A minibinder against an SRPBCC domain-containing protein from Chloroflexota

The surface covered by the binder lay mainly across the β-strands of its target, an SRPBCC domain-containing protein from Chloroflexota. It was a largely polar face, rich in arginine and glutamate and bordered by a loop near the amino terminus. The binder, a helical protein of 81 residues, met it chiefly through its first two helices. All structures and changes in binding described here were computed, and none was measured in an experiment.

Target sequence: MTNQTPVGKTKTQGWEIGVRRTFPVSPEQAWAVLMTSPGLDCWLGDGAEPPFKKGDTFITEDGTCGEIRSASEGDLVRMRWQPRGWNFESTLQLRVIPARTGAIISIHHEMLQNQEQREAMRQHWTEVMDKLADLMQSVRR

Starting binder sequence: MNLEFENAEERQQFYLGAASRAIQRHDDQGGDEVDNRKALNLQDALSQTETEEEIEAIVAGLDRELLERLAREYLAELAAQ

Modelled complex:
């Protein structure tokens, strides 16, 4: 009996998924949207208070618990991330990457437990990106 | 070191895991910021690939010393588990 590991699983850290999108805004504008409401609320939730520093902890209004693992202003944040109802911790990474036509927002989610959860999180972060796209259109003005 | 993979997906999973683990070690222990940036970029690139050609292009375009170091460190951690 032979099992093939699907794309996105790693043998030592469980499943992971990346979702990214390019927006026609500057990297600075993208970061500002991500780190202030309502953008912050779209991807993380109310209760976390940027700017983030390593070691910061938070609990959002909807019950997500987190701890900042690394942070580089305007660049990236990595955190332990556990929404209400989960019995495990994951790692969430948010990056802003300069692009020729604007800025890339890249979300990478690590330490998921199985393929079903990985696909659920792909859909969740895609929906988050759709909401952020609407906000980014307002900033472009 | 010579690593053999059955297919592009297995190769992608291996290097994606190696990159992510290196970044996690950096979270915990710190280290060289340039090396960490390279691992971050590799992770992002590999997480978006869907075809063997895309994976091969990324691997072929990278610093071979970096890839060997990431692989060696990852294999050492796997063996210690």
């Amino acid at each position: 009996m032979t099992n093939q590991t699907p794309v996105g699983k790693t043998k030592t850290q469980g499943w992971e998924i990346g979702v990214r999108r390019t927006f026609p805004v500057s990297p600075e504008q993208a970061w500002a949207v991500l780190m202030t409401s309502p953008g912050l609320d779209c991807w993380l939730g109310d209760g976390a208070e940027p700017p983030f520093k390593k070691g910061d902890t938070f609990i959002t209004e909807d019950g997500t618990c987190g701890e900042i693992r690394s942070a580089s202003e305007g660049d990236l944040v990595r955190m332990r991330w556990q929404p209400r109802g989960w019995n495990f911790e994951s790692t969430l990474q948010l990056r802003v990457i300069p692009a020729r036509t604007g800025a890339i927002i890249s979300i990478h989610h690590e330490m998921l437990q199985n393929q079903e959860q990985r696909e659920a999180m792909r859909q969740h972060w895609t929906e988050v990106m759709d909401k952020l796209a609407d906000l980014m259109q307002s900033v472009r003005r | 070191m010579n690593l053999e993979f059955e297919n592009a997906e297995e190769r992608q999973q291996f290097y994606l895991g190696a990159a992510s683990r290196a970044i996690q070690r950096h979270d915990d222990q710190g280290g060289d910021e340039v090396d960490n940036r390279k691992a971050l970029n590799l992770q992002d690139a590999l997480s978006q690939t869907e075809t063997e050609e895309e994976i091969e292009a990324i691997v072929a375009g990278l610093d071979r010393e970096l890839l060997e170091r990431l692989a060696r460190e990852y294999l050492a951690e796997l063996a210690a588990q």

In helix 1 of the starting binder, Ser20 and Gln24 formed hydrogen bonds with target Glu16 and Glu110, respectively, while Asp27 paired with target Arg78. Helix 2 added polar contacts with target Arg20, Asp75, Gln93, Arg95 and their neighbors. Each variant was made from the current lead, initially this starting design, and compared with it. All replacements refer to binder positions.

The Q13A replacement shortened a helix 1 glutamine that only grazed target Val7. Predicted affinity was essentially unchanged, and the starting design remained the lead. The alanine rested against the target's own Gln13, suggesting that one minor contact had been exchanged for another.

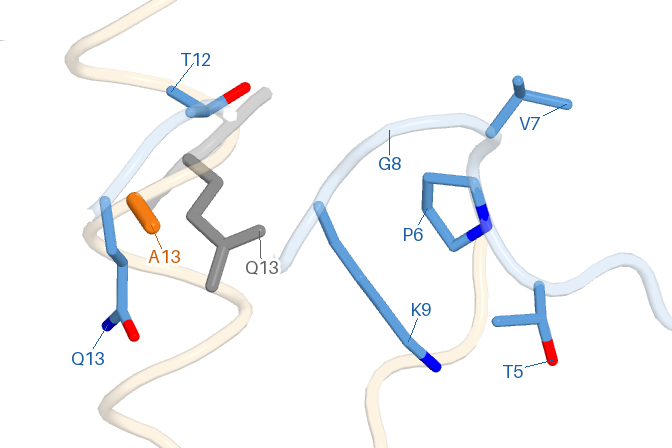
The Q13A site, with the old side chain in gray, the new one in orange and target residues, including Val7 and Gln13, in blue. The close-ups each come from a single predicted structure, whose polar contacts are dashed; some don't hold up in repeat predictions, and the text doesn't count them.

In helix 4, Y74F removed the hydroxyl from a tyrosine that had no persistent contact with the target. Predicted affinity increased, and this variant became the current lead. Phe74 lay against Thr10 and Gln13 in the target's amino-terminal loop, and binder Glu10 gained a contact with target Gly8. A ring without a hydroxyl is easier to remove from water, which may have helped it settle against the loop.

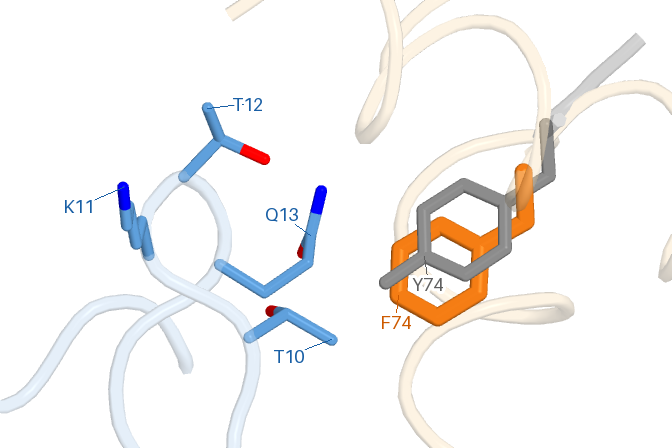
Y74F beside target Thr10, Lys11, Thr12 and Gln13.

With Phe74 carried forward, E10L put leucine in place of the helix 1 glutamate that touched target Gly8. The variant was expected to be a weaker binder. Leu10 found no lasting partner, and the binder also lost the salt bridge from Glu9 to target Arg118 and the packing of Ser20 against target Glu110. The cost may have come from these indirect changes, with no hydrophobic contact to offset them.

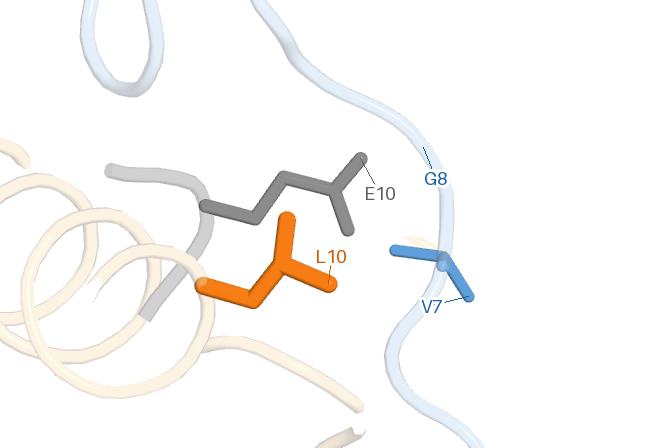
E10L with target Val7 and Gly8.

The S20D replacement introduced a carboxylate in helix 1, where serine had hydrogen-bonded to target Glu16 and touched target Glu110. Predicted affinity decreased sharply. Asp20 contacted target Gln13 but sat close to both glutamates, and the binder shifted on the surface, losing its contacts with target Arg118 and Gly8 while gaining one with Leu76. The likely cause was the exchange of a hydrogen-bond donor for a negative charge beside two acidic side chains.

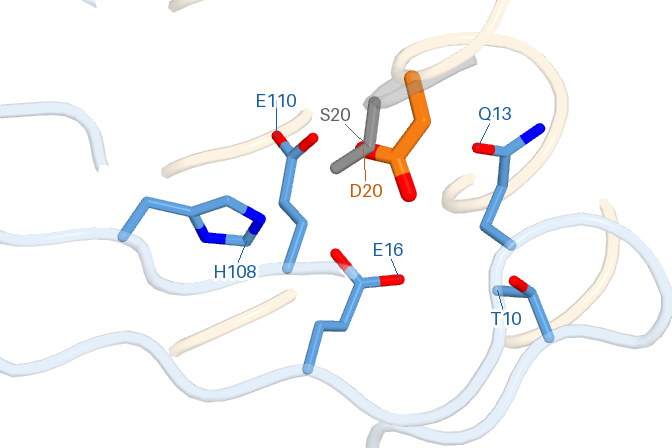
S20D among target Gln13, Glu16, His108 and Glu110.

Near the binder's amino terminus, E4K reversed the charge of a loop residue that brushed the target from Gln4 to Val7. The change had no clear effect on predicted affinity and was not retained. Lysine made similarly faint contacts, from target Asn3 to Pro6, so charge appeared to matter little here. Elsewhere, binder Gln24 reached target Met111, while the contact with target Gly8 and the salt bridge from binder Asp28 to target Arg69 lapsed.

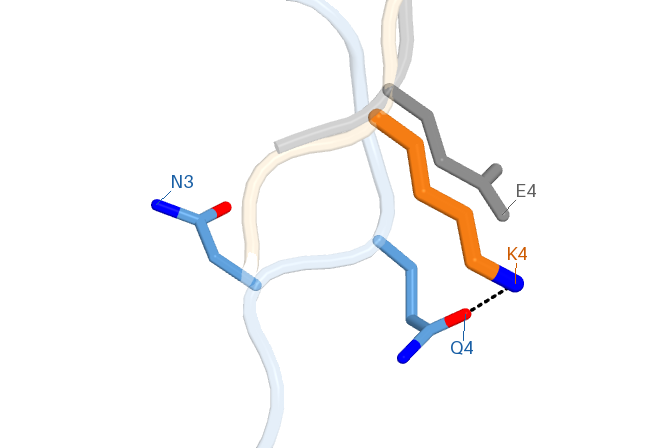
E4K near target Asn3 and Gln4.

The D28E variant lengthened by one methylene the helix 1 residue that formed a salt bridge with target Arg69. It was expected to bind about as well as the current lead, which stayed in place. Glu28 did not engage the target consistently, and binder Gln24 lost its hydrogen bond to target Glu110. The original salt bridge probably contributed little, as is common for ion pairs that compete with water.

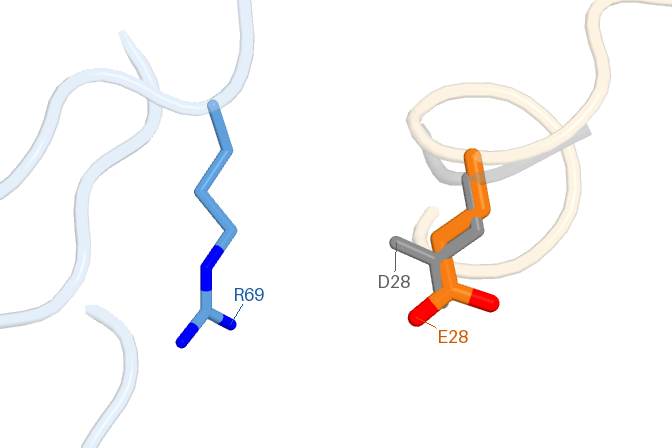
D28E and target Arg69.

In helix 2, D44A truncated an aspartate that lay against target Arg20, formed a salt bridge with it and hydrogen-bonded to target Ser106. The modelled stability of the complex hardly changed, and the aspartate was kept. Alanine only skimmed target Arg20, Arg95 and Ile97, while binder Leu40 gained a contact with target Leu76. The aspartate's polar bonds may have done little more than repay the cost of desolvating it, or the new packing may have compensated for their loss.

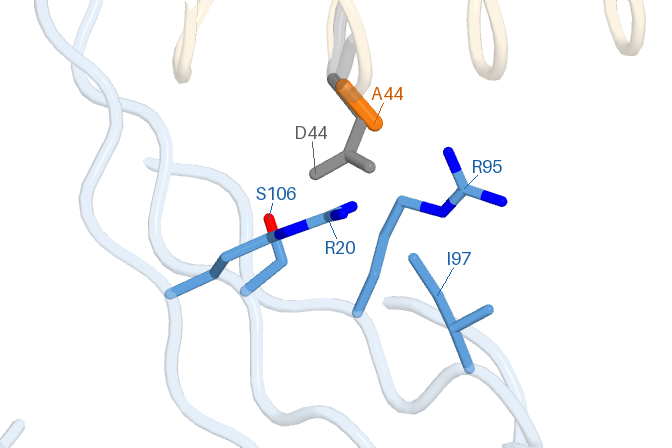
D44A with target Arg20, Arg95, Ile97 and Ser106.

One turn farther along, Q48Y placed an aromatic ring where glutamine had touched target Arg20 and hydrogen-bonded to the backbone of target Gly18. This replacement was predicted to destabilize the complex. Tyr48 nevertheless lay across target Gly18, Val19 and Arg20, with hydrogen bonds to the Val19 backbone and to Ser106. These local contacts did not explain the result. Binder Glu9, Glu10 and Ser20 each lost a contact, however, so accommodating the ring may have disturbed the seating of helix 1.

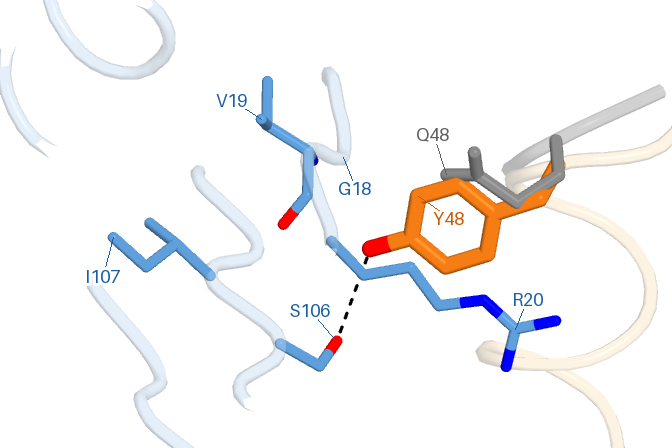
Q48Y alongside target Gly18, Val19, Arg20 and Ser106.

The Q43M replacement removed a helix 2 amide that hydrogen-bonded to target Gln93 and Glu110 while resting on His108. Predicted affinity decreased. Methionine touched target His108 and Glu110 but made neither hydrogen bond, and binder Ser20 switched its own bond from target Glu16 to Glu110. A side chain of similar size was apparently not enough in this polar network, where an amide can act as both donor and acceptor.

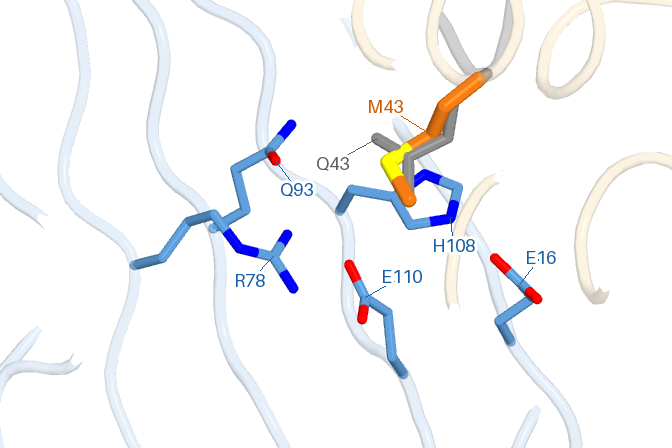
Q43M amid target Glu16, Gln93, His108 and Glu110.

Early in helix 1, E9D shortened the glutamate that paired with target Arg118. Predicted affinity stayed about level, leaving the current lead unchanged. Aspartate preserved the salt bridge, which suggested that either acid could reach the flexible arginine.

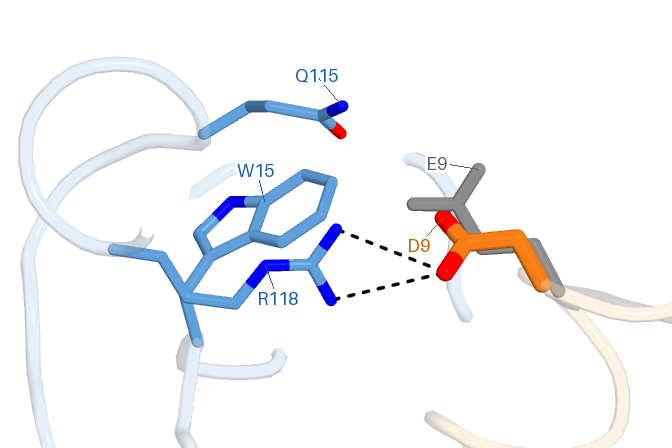
E9D with target Trp15, Gln115 and Arg118.

The N2A variant altered a loop asparagine in light contact with target Thr2 through Thr5. It was predicted to be neither a stronger nor a weaker binder and was not carried forward. Alanine held no regular contact with the target, consistent with this end of the binder contributing little.

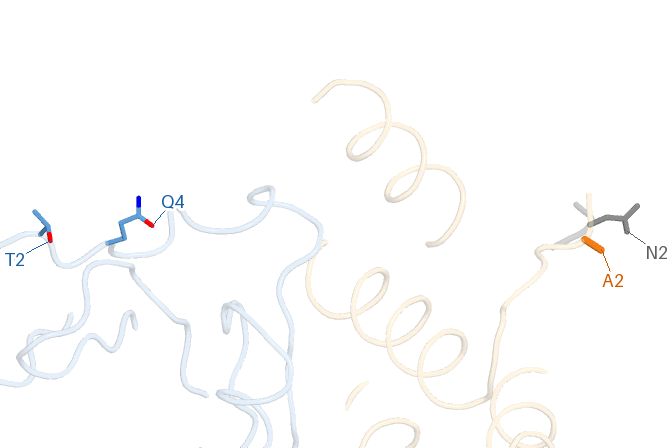
N2A near target Thr2 and Gln4.

The S20G replacement deleted the serine side chain that bonded to target Glu16 and lay against Glu110. The complex was predicted to be less stable. Glycine retained only a marginal contact with target Glu110, and binder Phe74 and Asp28 lost their contacts with target Gln13 and Arg69, respectively. The missing hydrogen bond was a plausible cause, perhaps compounded by the low helix propensity of glycine.

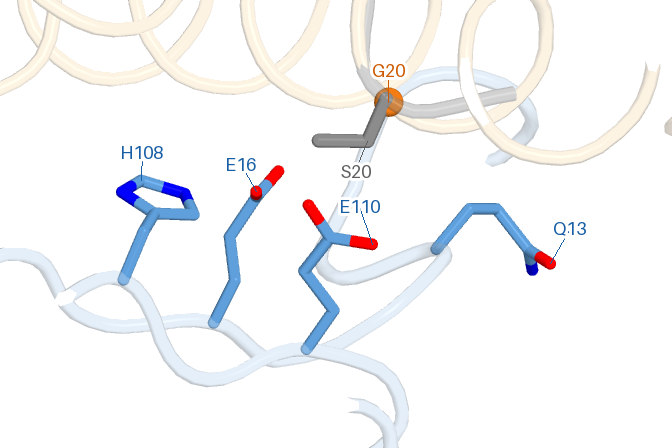
S20G with target Gln13, Glu16, His108 and Glu110.

At the same position, S20A removed only the hydroxyl through which serine bonded to target Glu16. The result was expected to be a weaker binder than the current lead. Alanine still touched target Glu110, but the hydrogen bond was gone, as were the packing of binder Leu16 against target Glu16 and the contacts with target Arg118 and Gly8. Because alanine favors helices and adds no charge, the three replacements together pointed to the hydroxyl as the useful feature of Ser20.

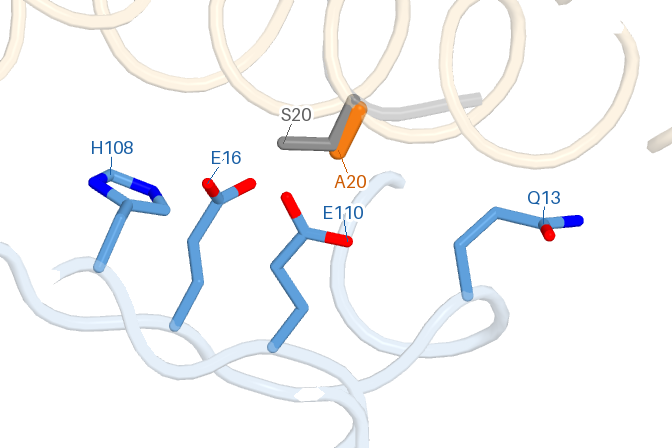
S20A beside target Gln13, Glu16, His108 and Glu110.

In helix 2, L40F enlarged a leucine that lay against target Arg95 and hydrogen-bonded to it through the binder backbone. Predicted affinity was much the same, and leucine was retained. Phe40 kept both interactions and also reached target Leu76, Arg78 and Gln93. Meanwhile, binder Gln24 moved its hydrogen bond from target Glu110 to Arg78, and binder Asp27 stopped packing against that arginine. These rearrangements may have offset the broader contact of the ring.

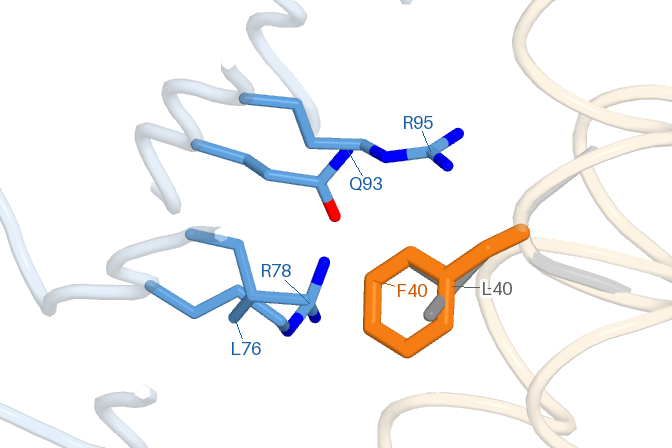
L40F among target Leu76, Arg78, Gln93 and Arg95.

The E9L replacement substituted a hydrophobic side chain for the helix 1 glutamate that formed a salt bridge with target Arg118. It was predicted to stabilize the complex, and the variant became the current lead. Leu9 nestled against target Trp15 and Gln115. Target Arg118 gained a hydrogen bond from another partner, binder Gln12, and binder Gln13 bonded to the backbone of target Glu16. Leucine probably suited the tryptophan's nonpolar surface better than either acid had, while the arginine still had a polar contact.

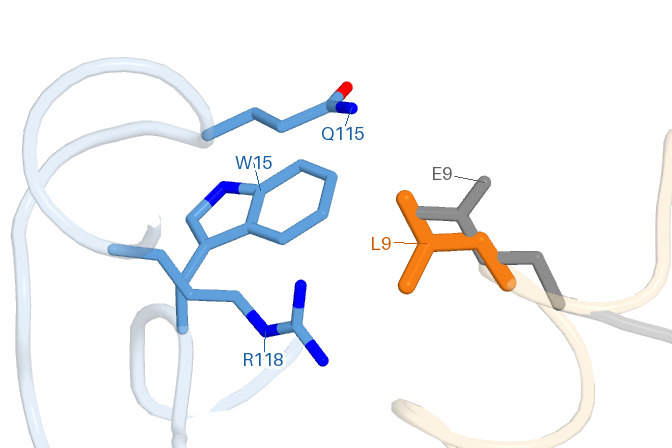
E9L beside target Trp15, Gln115 and Arg118.

In the background of Leu9 and Phe74, L40H introduced an imidazole where leucine had contacted target Arg95 through both side chain and backbone. Predicted affinity decreased, and the replacement was not kept. His40 preserved the backbone hydrogen bond but not the packing, and binder Asp27 no longer packed against target Arg69 or Arg78. Since phenylalanine had been tolerated, the position seemed to prefer a nonpolar side chain able to lie along target Arg95.

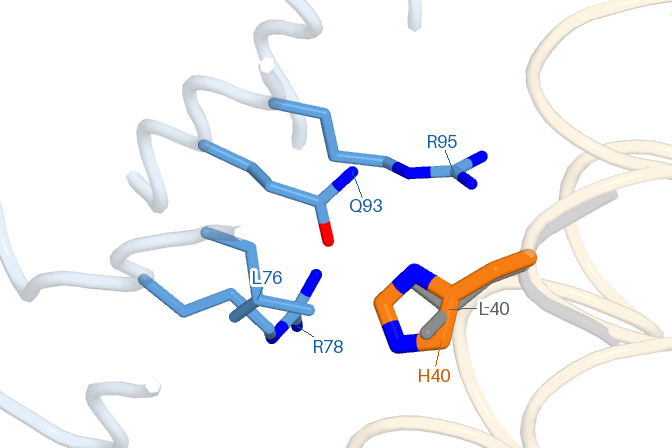
L40H with target Leu76, Arg78, Gln93 and Arg95.

The best design overall was E9L/Y74F, which was expected to be a much stronger binder than the starting design and had a confidently modelled interface. Its Leu3, Phe5 and Phe14 lay against the target's amino-terminal loop. Phe74 was no longer among the persistent contacts, so its benefit may have been partly indirect.

Final binder sequence: MNLEFENALERQQFYLGAASRAIQRHDDQGGDEVDNRKALNLQDALSQTETEEEIEAIVAGLDRELLERLAREFLAELAAQ

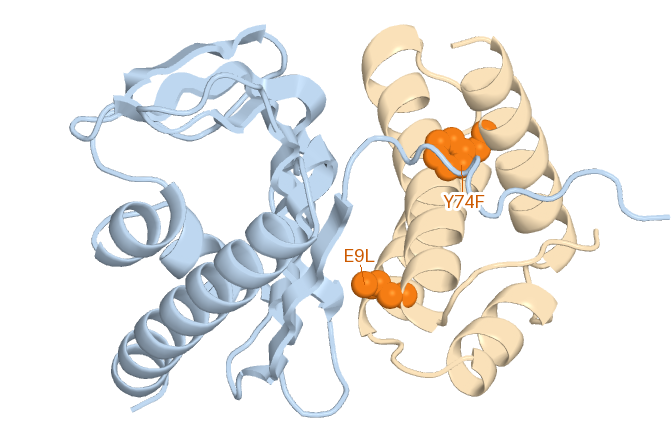
The whole final complex, with the target in pale blue, the binder in pale orange and the E9L/Y74F side chains as orange spheres.

Taken together, the predictions favored a binder that met the target's strands with neutral hydrogen-bonding groups and added hydrophobic contact at selected sites. The acidic patch of target Glu16 and Glu110 was best served by a small hydroxyl at binder position 20 and an amide at position 43. Leucine was preferred at position 9, against target Trp15, as were a nonpolar residue at position 40, against target Arg95, and phenylalanine over tyrosine at position 74. Binder Gln24 and Asp27 also made polar contacts but were never replaced, whereas positions 2, 4, 13, 28 and 44 tolerated the one replacement tried at each. Above all, the predictions disfavored a negative charge at binder position 20. They also weighed against removing its hydroxyl, and against methionine at 43, histidine at 40, tyrosine at 48 and leucine at 10.